Q: What chemical problem does this site pose?

A: The target, an AMED_5909 family protein from Amycolatopsis, presents exposed tryptophans and tyrosines bordered by arginines and glutamates. A binder has to cover the rings while accommodating the charges beside them. Every structure and binding effect discussed here is computed rather than measured.

Q: The target sequence is: MVVKSYREAATLADAREAVFVLRPERDAALSVWVEFHRANAAMYERVAELDERHHWEALYWVGYEMRQVEKLTQKPEWKSGYGDAR

The starting minibinder is: MEEIIEIIEKIIKLEEKQKINKKILSIGFKEFRKLKKEEIKEPSPEIKKKIPEILKDIDKITDIMHENQEKIDELMMELFEKLEELEEKENQ

A model of the two together, with the target as the first chain:
């Protein structure tokens, strides 16, 4: 499993590695993908304040991850999904 | 054997593209940081117009790199399957 968690990432490099390692399987449920991207955004937001040299780059990744969340949550299957159907 | 060689060649070509794409992405982020620093010091309509343009370029290269990585991962899986098949035949 992942050696570094989202909470342990202190640099942009740590964050990028964590995202790569924790990426869900291609066929994972939509909810799994949405939570993945939300977790990534939260991590990058924290890293932006810790890694001053890469502040703006980390903020770019926050936006990128939230755009993925927006794309996925606009899908019909997301809006119509309830309970355990995912 | 020829099938394995073809798979390896495809992987090598994609890895070379990824190396170039990583360099392009790095250049894009360098320009983005430069524009953000300039915007903070002296905002202008030109800088405000350029920032979305560079971010759009960064988005495009990021998507390409993710697509290529998926292709590499699939080819690596295929390669290992072919190598296991060859190893099984040699052990018979």
């Amino acid at each position: 499993m992942v050696v570094k968690s989202y909470r342990e990432a202190a640099t942009l490099a740590d964050a990028r590695e964590a995202v790569f390692v924790l990426r869900p399987e291609r066929d994972a449920a939509l909810s799994v993908w949405v939570e993945f991207h939300r977790a990534n955004a939260a991590m990058y937001e924290r890293v932006a304040e810790l890694d001053e040299r890469h502040h703006w780059e980390a903020l770019y990744w926050v936006g990128y991850e939230m755009r993925q969340v927006e794309k996925l949550t606009q899908k019909p299957e997301w809006k119509s999904g309830y309970g355990d159907a995912r | 054997m020829e099938e394995i060689i073809e798979i390896i060649e495809k992987i090598i070509k994609l890895e070379e593209k990824q190396k170039i794409n990583k360099k392009i992405l790095s250049i894009g982020f360098k320009e983005f940081r430069k524009l953000k620093k300039e915007e903070i010091k002296e905002p202008s309509p030109e800088i405000k117009k350029k920032i979305p343009e560079i971010l759009k370029d960064i988005d495009k290269i990021t998507d390409i790199m993710h697509e290529n990585q998926e292709k590499i991962d699939e080819l690596m899986m295929e390669l290992f399957e072919k190598l296991e098949e060859l190893e099984e035949k040699e052990n018979q």

How do they meet?

A: The binder's first helix lies against the target's W56, E57, Y60 and W61. Its second reaches Y60, W61 and Y64 and pairs acidic side chains with the target's R23, R26 and R67.

Q: The first candidate is K36I. The binder's K36, in the first helix, rests on the target's W56. Is predicted binding diminished?

A: Yes, diminished, and the binder has no reliable placement. Lysine's long, flexible chain can lie along a ring, which the shorter, branched isoleucine may be unable to do here.

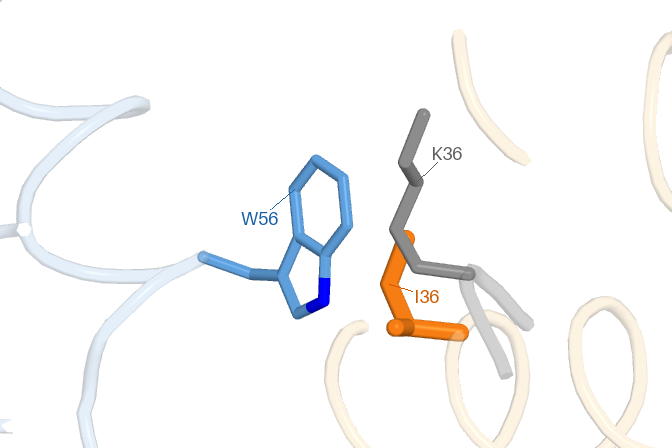
K36I is shown near the target's W56, with the old side chain gray, the new one orange and target residues blue. Here and below, any dashes link polar atoms that lie close in one sampled model; the description keeps to bonds found in a majority of the models.

Q: In the binder's first helix F32 also touches W56, while in the second E70 forms a salt bridge with the target's R23. True or false: F32M+E70R would cost some binding.

A: True, binding is predicted to fall, and the docking becomes uncertain. Placing an arginine beside R23 could turn attraction into repulsion, but neither change is tested alone.

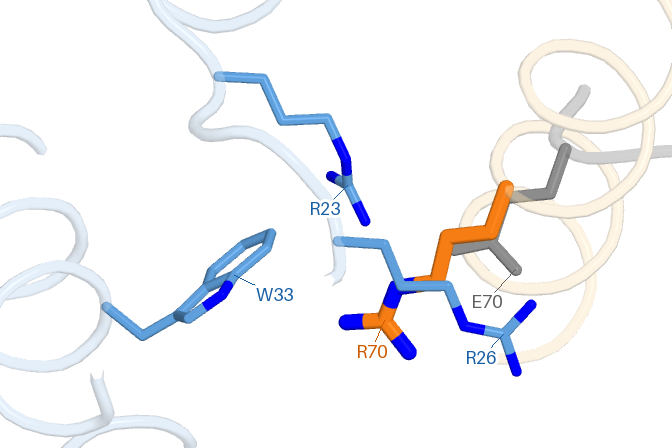
E70R is shown with the target's R23, R26 and W33.

Q: The binder's M77, in the second helix, has no consistent contact. Would you classify binding with M77Q as increased, decreased or unchanged?

A: Increased, in the prediction, so this becomes the current lead. Q77 grazes the target's R26 and D27, and the binder's T62 gains contact with Y60. A polar amide probably suits this charged edge better than methionine.

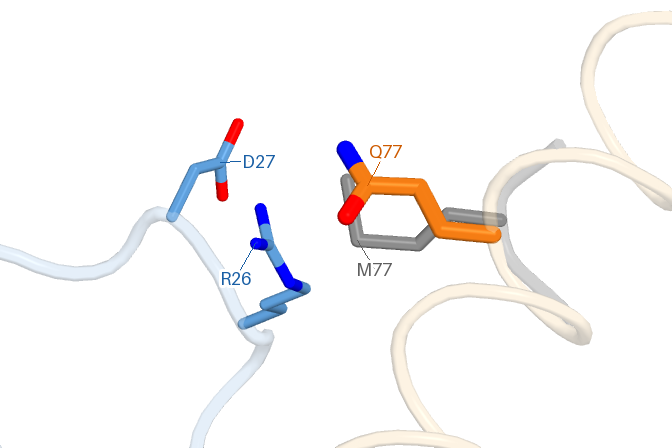
M77Q is shown by the target's R26 and D27, with the old binder laid onto the new pose.

Q: In the current lead, R33 of the first helix sits near the target's R53, a like charge. Does R33H improve or worsen binding?

A: It worsens predicted binding, and no convincing complex emerges. Histidine should ease any repulsion, but it may lack the reach that lets arginine pair with the target's E57 in the starting design.

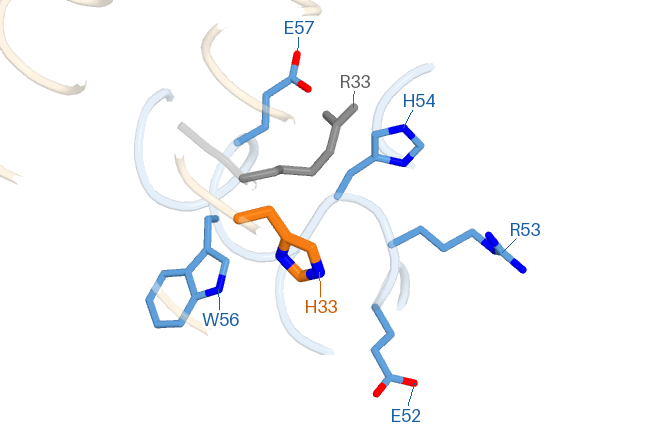
R33H is shown among the target's E52, R53, H54, W56 and E57.

Q: The binder's E74, in the second helix, lies against the target's R26 and forms a salt bridge with it. Would E74Q be an upgrade?

A: Yes, a predicted upgrade, and it joins M77Q in the current lead. Q74 still lies against R26 without the salt bridge, and the binder's L55 gains contact with Y60. Perhaps the charge pair does not repay the cost of shedding water, though the contacts do not settle this.

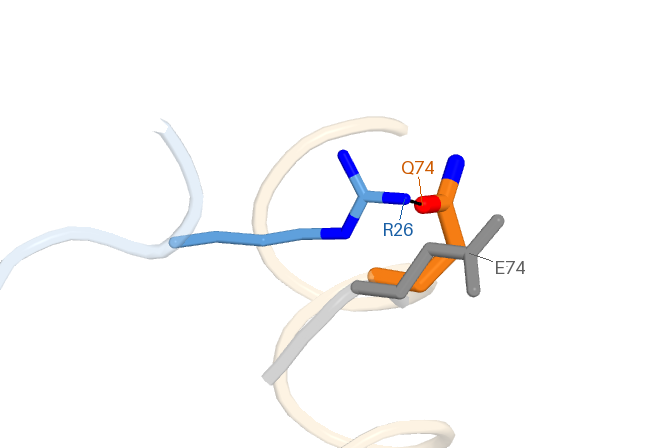
E74Q is shown beside the target's R26.

Q: The binder's E70 and Q77 now only brush the target's R23 and R26, respectively. Does E70D+Q77R raise, lower or preserve binding?

A: It lowers computed binding sharply. D70 forms salt bridges with R23 and R26, R77 forms one with the target's E25, and the binder's D63 and H66 gain hydrogen bonds to Y64. However, the binder's L25 leaves W61 and its T62 leaves Y60. The new polar contacts may come at the expense of covering the rings, though neither change can be singled out.

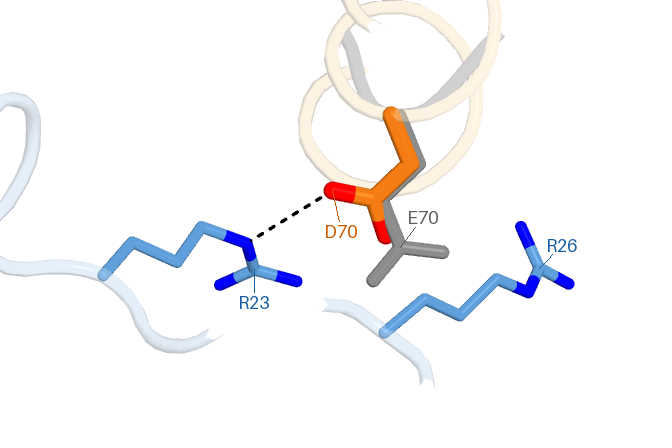
E70D is shown with the target's R23 and R26, with the old binder laid onto the new pose.

Q: The binder's L55, in the second helix, leans on the target's Y60. Is binding diminished in the L55Y candidate?

A: Yes, greatly diminished in the prediction, with no dependable arrangement of the two proteins. Several binder side chains already surround Y60, so a bulky ring may not fit.

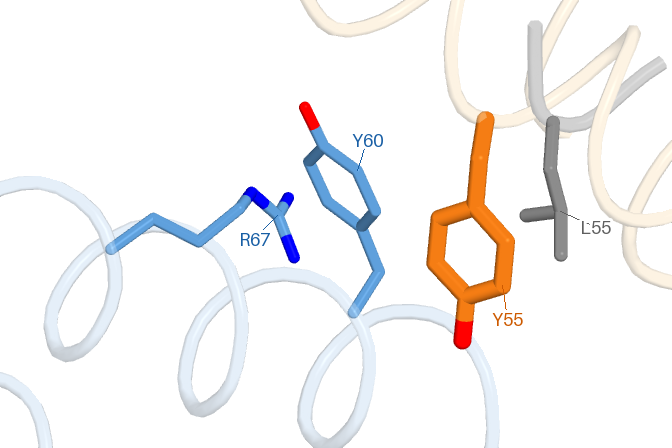
L55Y is shown near the target's Y60 and R67.

Q: The binder's F29, in the first helix, spans the target's E57, Y60 and W61. True or false: F29V would cost some binding.

A: True, and the predicted loss is large. The binder settles differently, with V29 against W56. Valine is probably too small to fill the space that phenylalanine occupies.

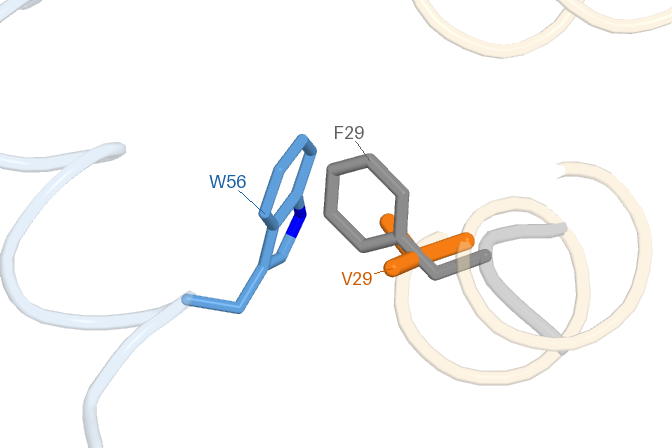
F29V is shown by the target's W56, with the old binder laid onto the new pose.

Q: The binder's F32 still rests on W56. How would you classify the effect of F32Y?

A: Predicted binding is essentially unchanged, and the current lead stays. Y32 touches W56 too, so the added hydroxyl seems to be tolerated without contributing.

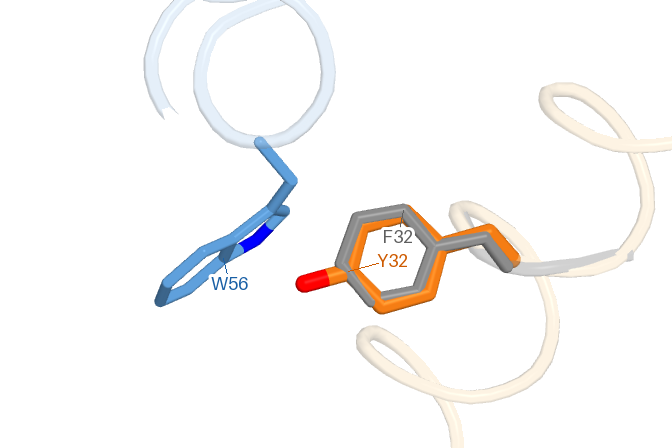
F32Y is shown beside the target's W56.

Q: In the current lead, R33 forms a salt bridge with the target's E57, and Q77 lightly touches R26. Does R33K+Q77R improve or worsen binding?

A: It worsens predicted binding considerably, leaving the binder's position unresolved. Lysine keeps the charge but lacks arginine's flat, hydrogen-bonding tip, while R77 could repel R26. Both candidates containing Q77R fare badly, but each carries another change.

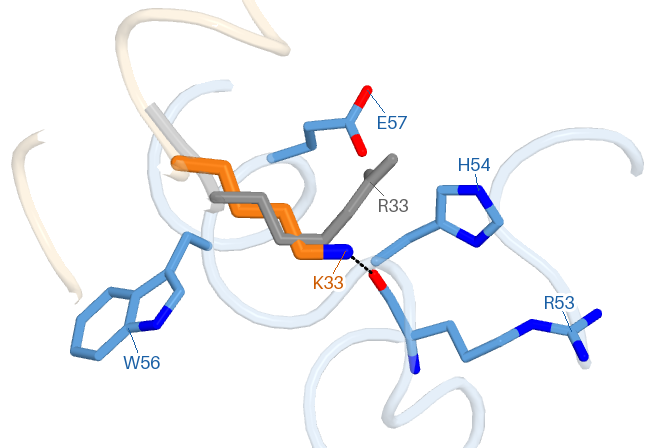
R33K is shown among the target's R53, H54, W56 and E57.

Q: Suppose K36Y replaced the binder lysine that lies on W56. Would that be an upgrade?

A: No, a steep predicted downgrade, without a trustworthy docking. As both isoleucine and tyrosine lose ground, this position may need lysine's flexibility or its positive charge, which can attract a tryptophan ring.

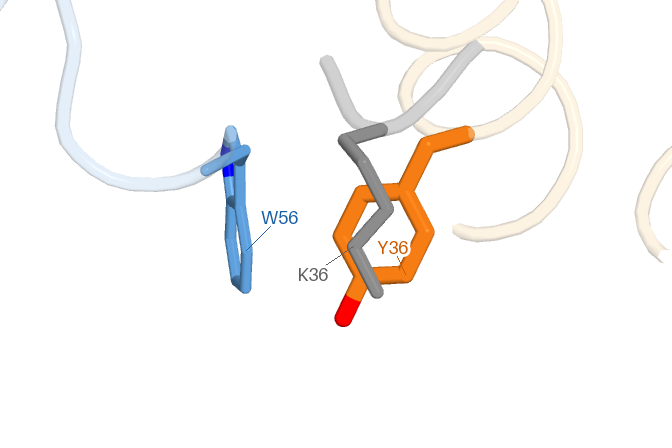
K36Y is shown near the target's W56.

Q: In the binder's second helix, D59 and T62 both hydrogen-bond to the target's Y60. D59 also pairs with R67, and T62 nestles against Y60, W61 and Y64. Does D59I+T62Y raise, lower or preserve binding?

A: It lowers predicted binding by a wide margin, and no clear binding mode remains. Isoleucine cannot make aspartate's polar contacts, and tyrosine may crowd the rings. Either or both could be responsible.

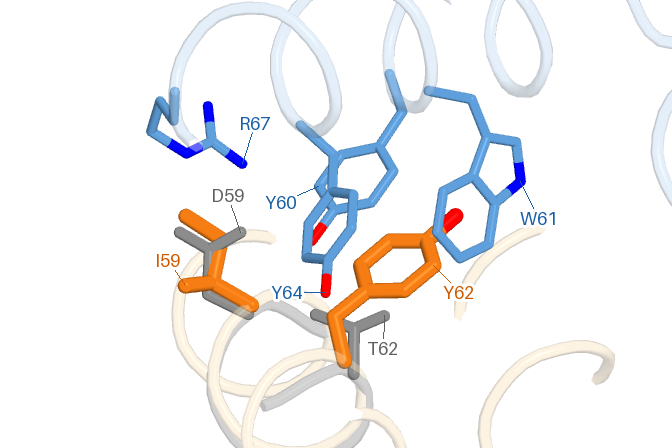
D59I+T62Y is shown with the target's Y60, W61, Y64 and R67, with the variant laid onto the earlier design's pose.

Q: In the binder's first helix, K22 has no regular partner and F32 touches W56. Is binding diminished with K22R+F32I?

A: No, it is predicted to be enhanced, and both changes enter the current lead. R22 lies against the target's R16 despite their like charges, and I32 keeps the W56 contact. The binder's H66 gains a hydrogen bond to Y64, while its F29 loses W61 and its L55 loses Y60. Arginines can stack their flat tips, which might help, but the credit cannot be divided between the changes.

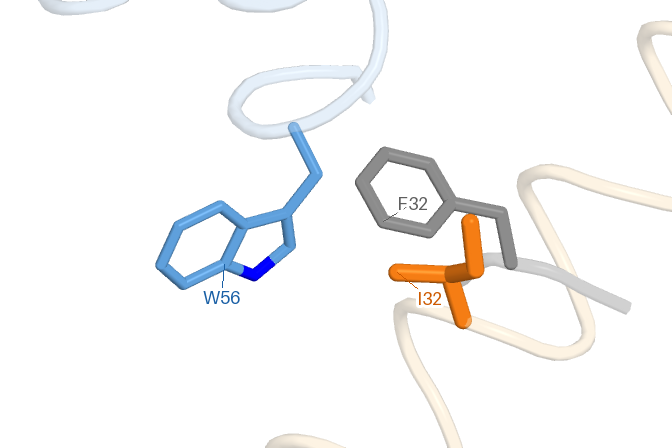
F32I is shown beside the target's W56.

Q: The binder's R33 now rests against the target's R53 and hydrogen-bonds to its backbone. True or false: R33L would cost some binding.

A: True, much of the computed binding is lost. The binder shifts, and L33 finds no lasting partner. Together with the histidine and lysine candidates, this suggests a need for arginine's reach and hydrogen bonding.

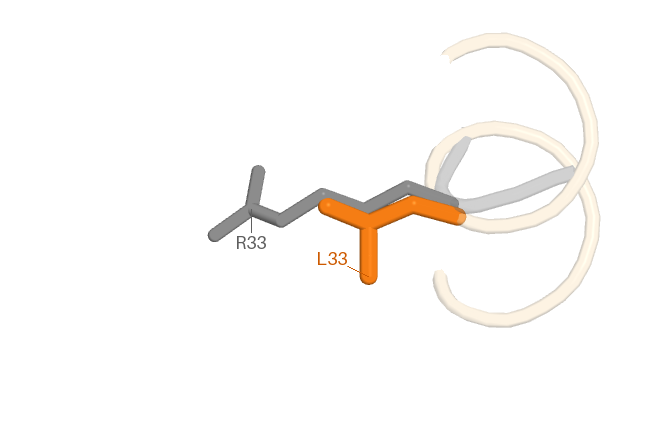
R33L is shown with the old binder laid onto the new pose and no target residue close enough to draw.

Q: M1, at the binder's amino terminus, has no steady contact with the target. How would you classify M1S?

A: Predicted binding is about unchanged, so the change is not kept. Serine makes no steady contact either, presumably because this end lies away from the site.

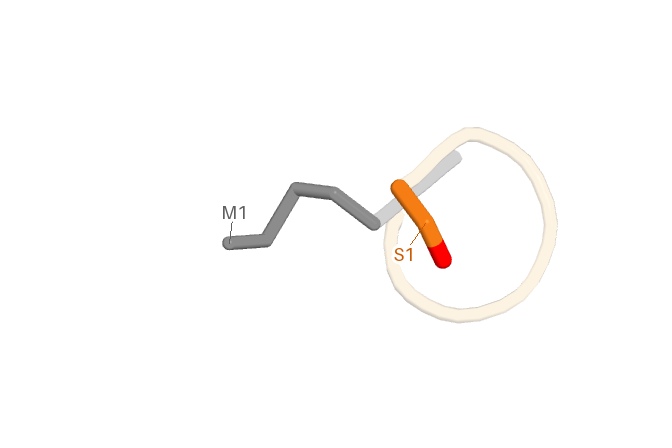
M1S is shown with no target residue close enough to draw.

Q: The binder's S44 sits in a loop, without a target partner. Does S44T improve or worsen binding?

A: Neither; it looks neutral in the prediction and is not adopted. T44 also stays clear of the target, and the loop apparently accepts the extra methyl group.

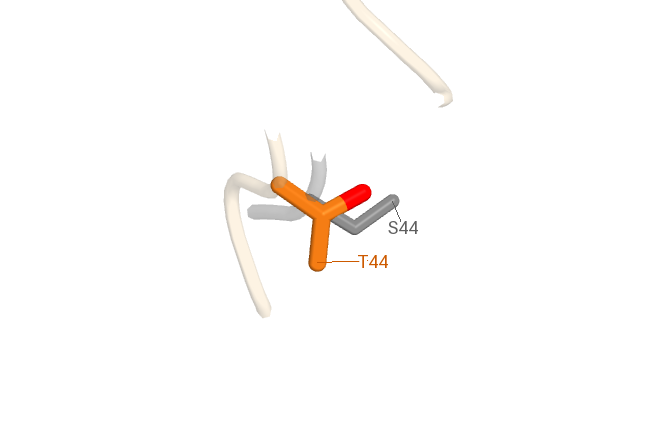
S44T is shown with no target residue near enough to include.

Q: The binder's I27 is in the first helix and has no consistent target contact. Would I27V be an upgrade?

A: No, more of a wash in the prediction, and the current lead stands. V27 makes no contact either, so trimming it probably leaves the binding face intact.

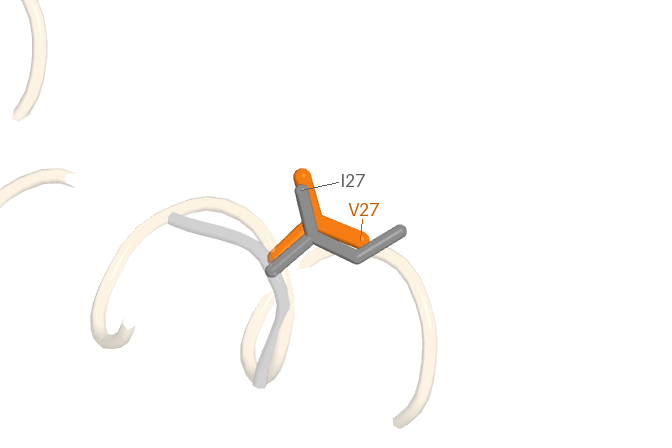
I27V is shown with no target residue within drawing range.

Q: The binder's E84, late in the second helix, has no regular target partner. Does E84D raise, lower or preserve binding?

A: It roughly preserves predicted binding and is not carried forward. D84 keeps the charge and likewise appears to sit outside the interface.

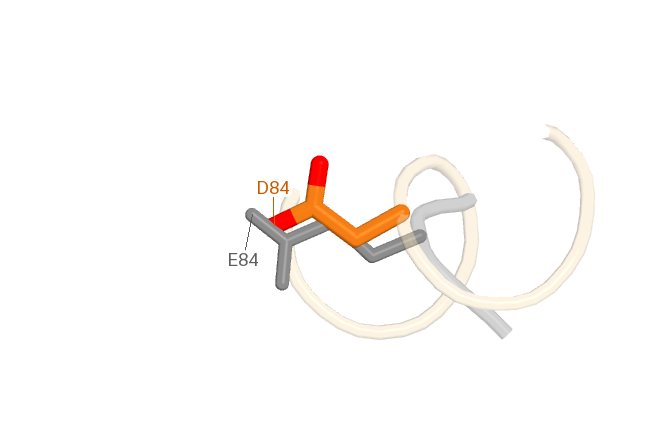
E84D is shown with no target residue close enough to draw.

Q: Which design is best overall?

A: The one carrying K22R+F32I+E74Q+M77Q, which is predicted to bind far better than the start and has a confidently modelled interface.

Its sequence is: MEEIIEIIEKIIKLEEKQKINRKILSIGFKEIRKLKKEEIKEPSPEIKKKIPEILKDIDKITDIMHENQEKIDQLMQELFEKLEELEEKENQ

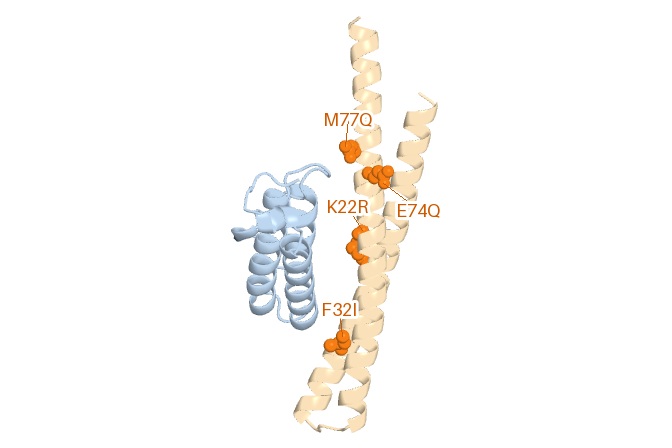
The whole final complex is shown with the target pale blue, the binder pale orange and side chains that differ from the start as orange spheres.

Q: What does this target want from a binder?

A: The predictions favor close coverage of its aromatic rings. On the binder's first helix, that means L25 on W61, a large ring at F29 against E57 and Y60, and a flexible lysine at 36 on W56. Position 32, also on W56, accepts phenylalanine, tyrosine or isoleucine. Position 33 favors arginine, which reaches the target's R53 backbone, and R22 beside the target's R16 is at least tolerated.

On the second helix, the modelled interface has I58 against Y60, the small polar D59 and T62 hydrogen-bonding to Y60, and H66 hydrogen-bonding to Y64. At the target's arginine edge, the binder's Q69 touches R23 and its D73 forms a salt bridge there, while neutral glutamines at 74 and 77 are favored beside R26.

The predictions argue against shrinking F29, replacing R33 or K36, and putting a bulky ring at 55. Less certainly, because the changes come in pairs, they disfavor arginine at 70 or 77 and larger, less polar side chains at 59 and 62. They also give no reason to add salt bridges at the expense of contact with the target's rings.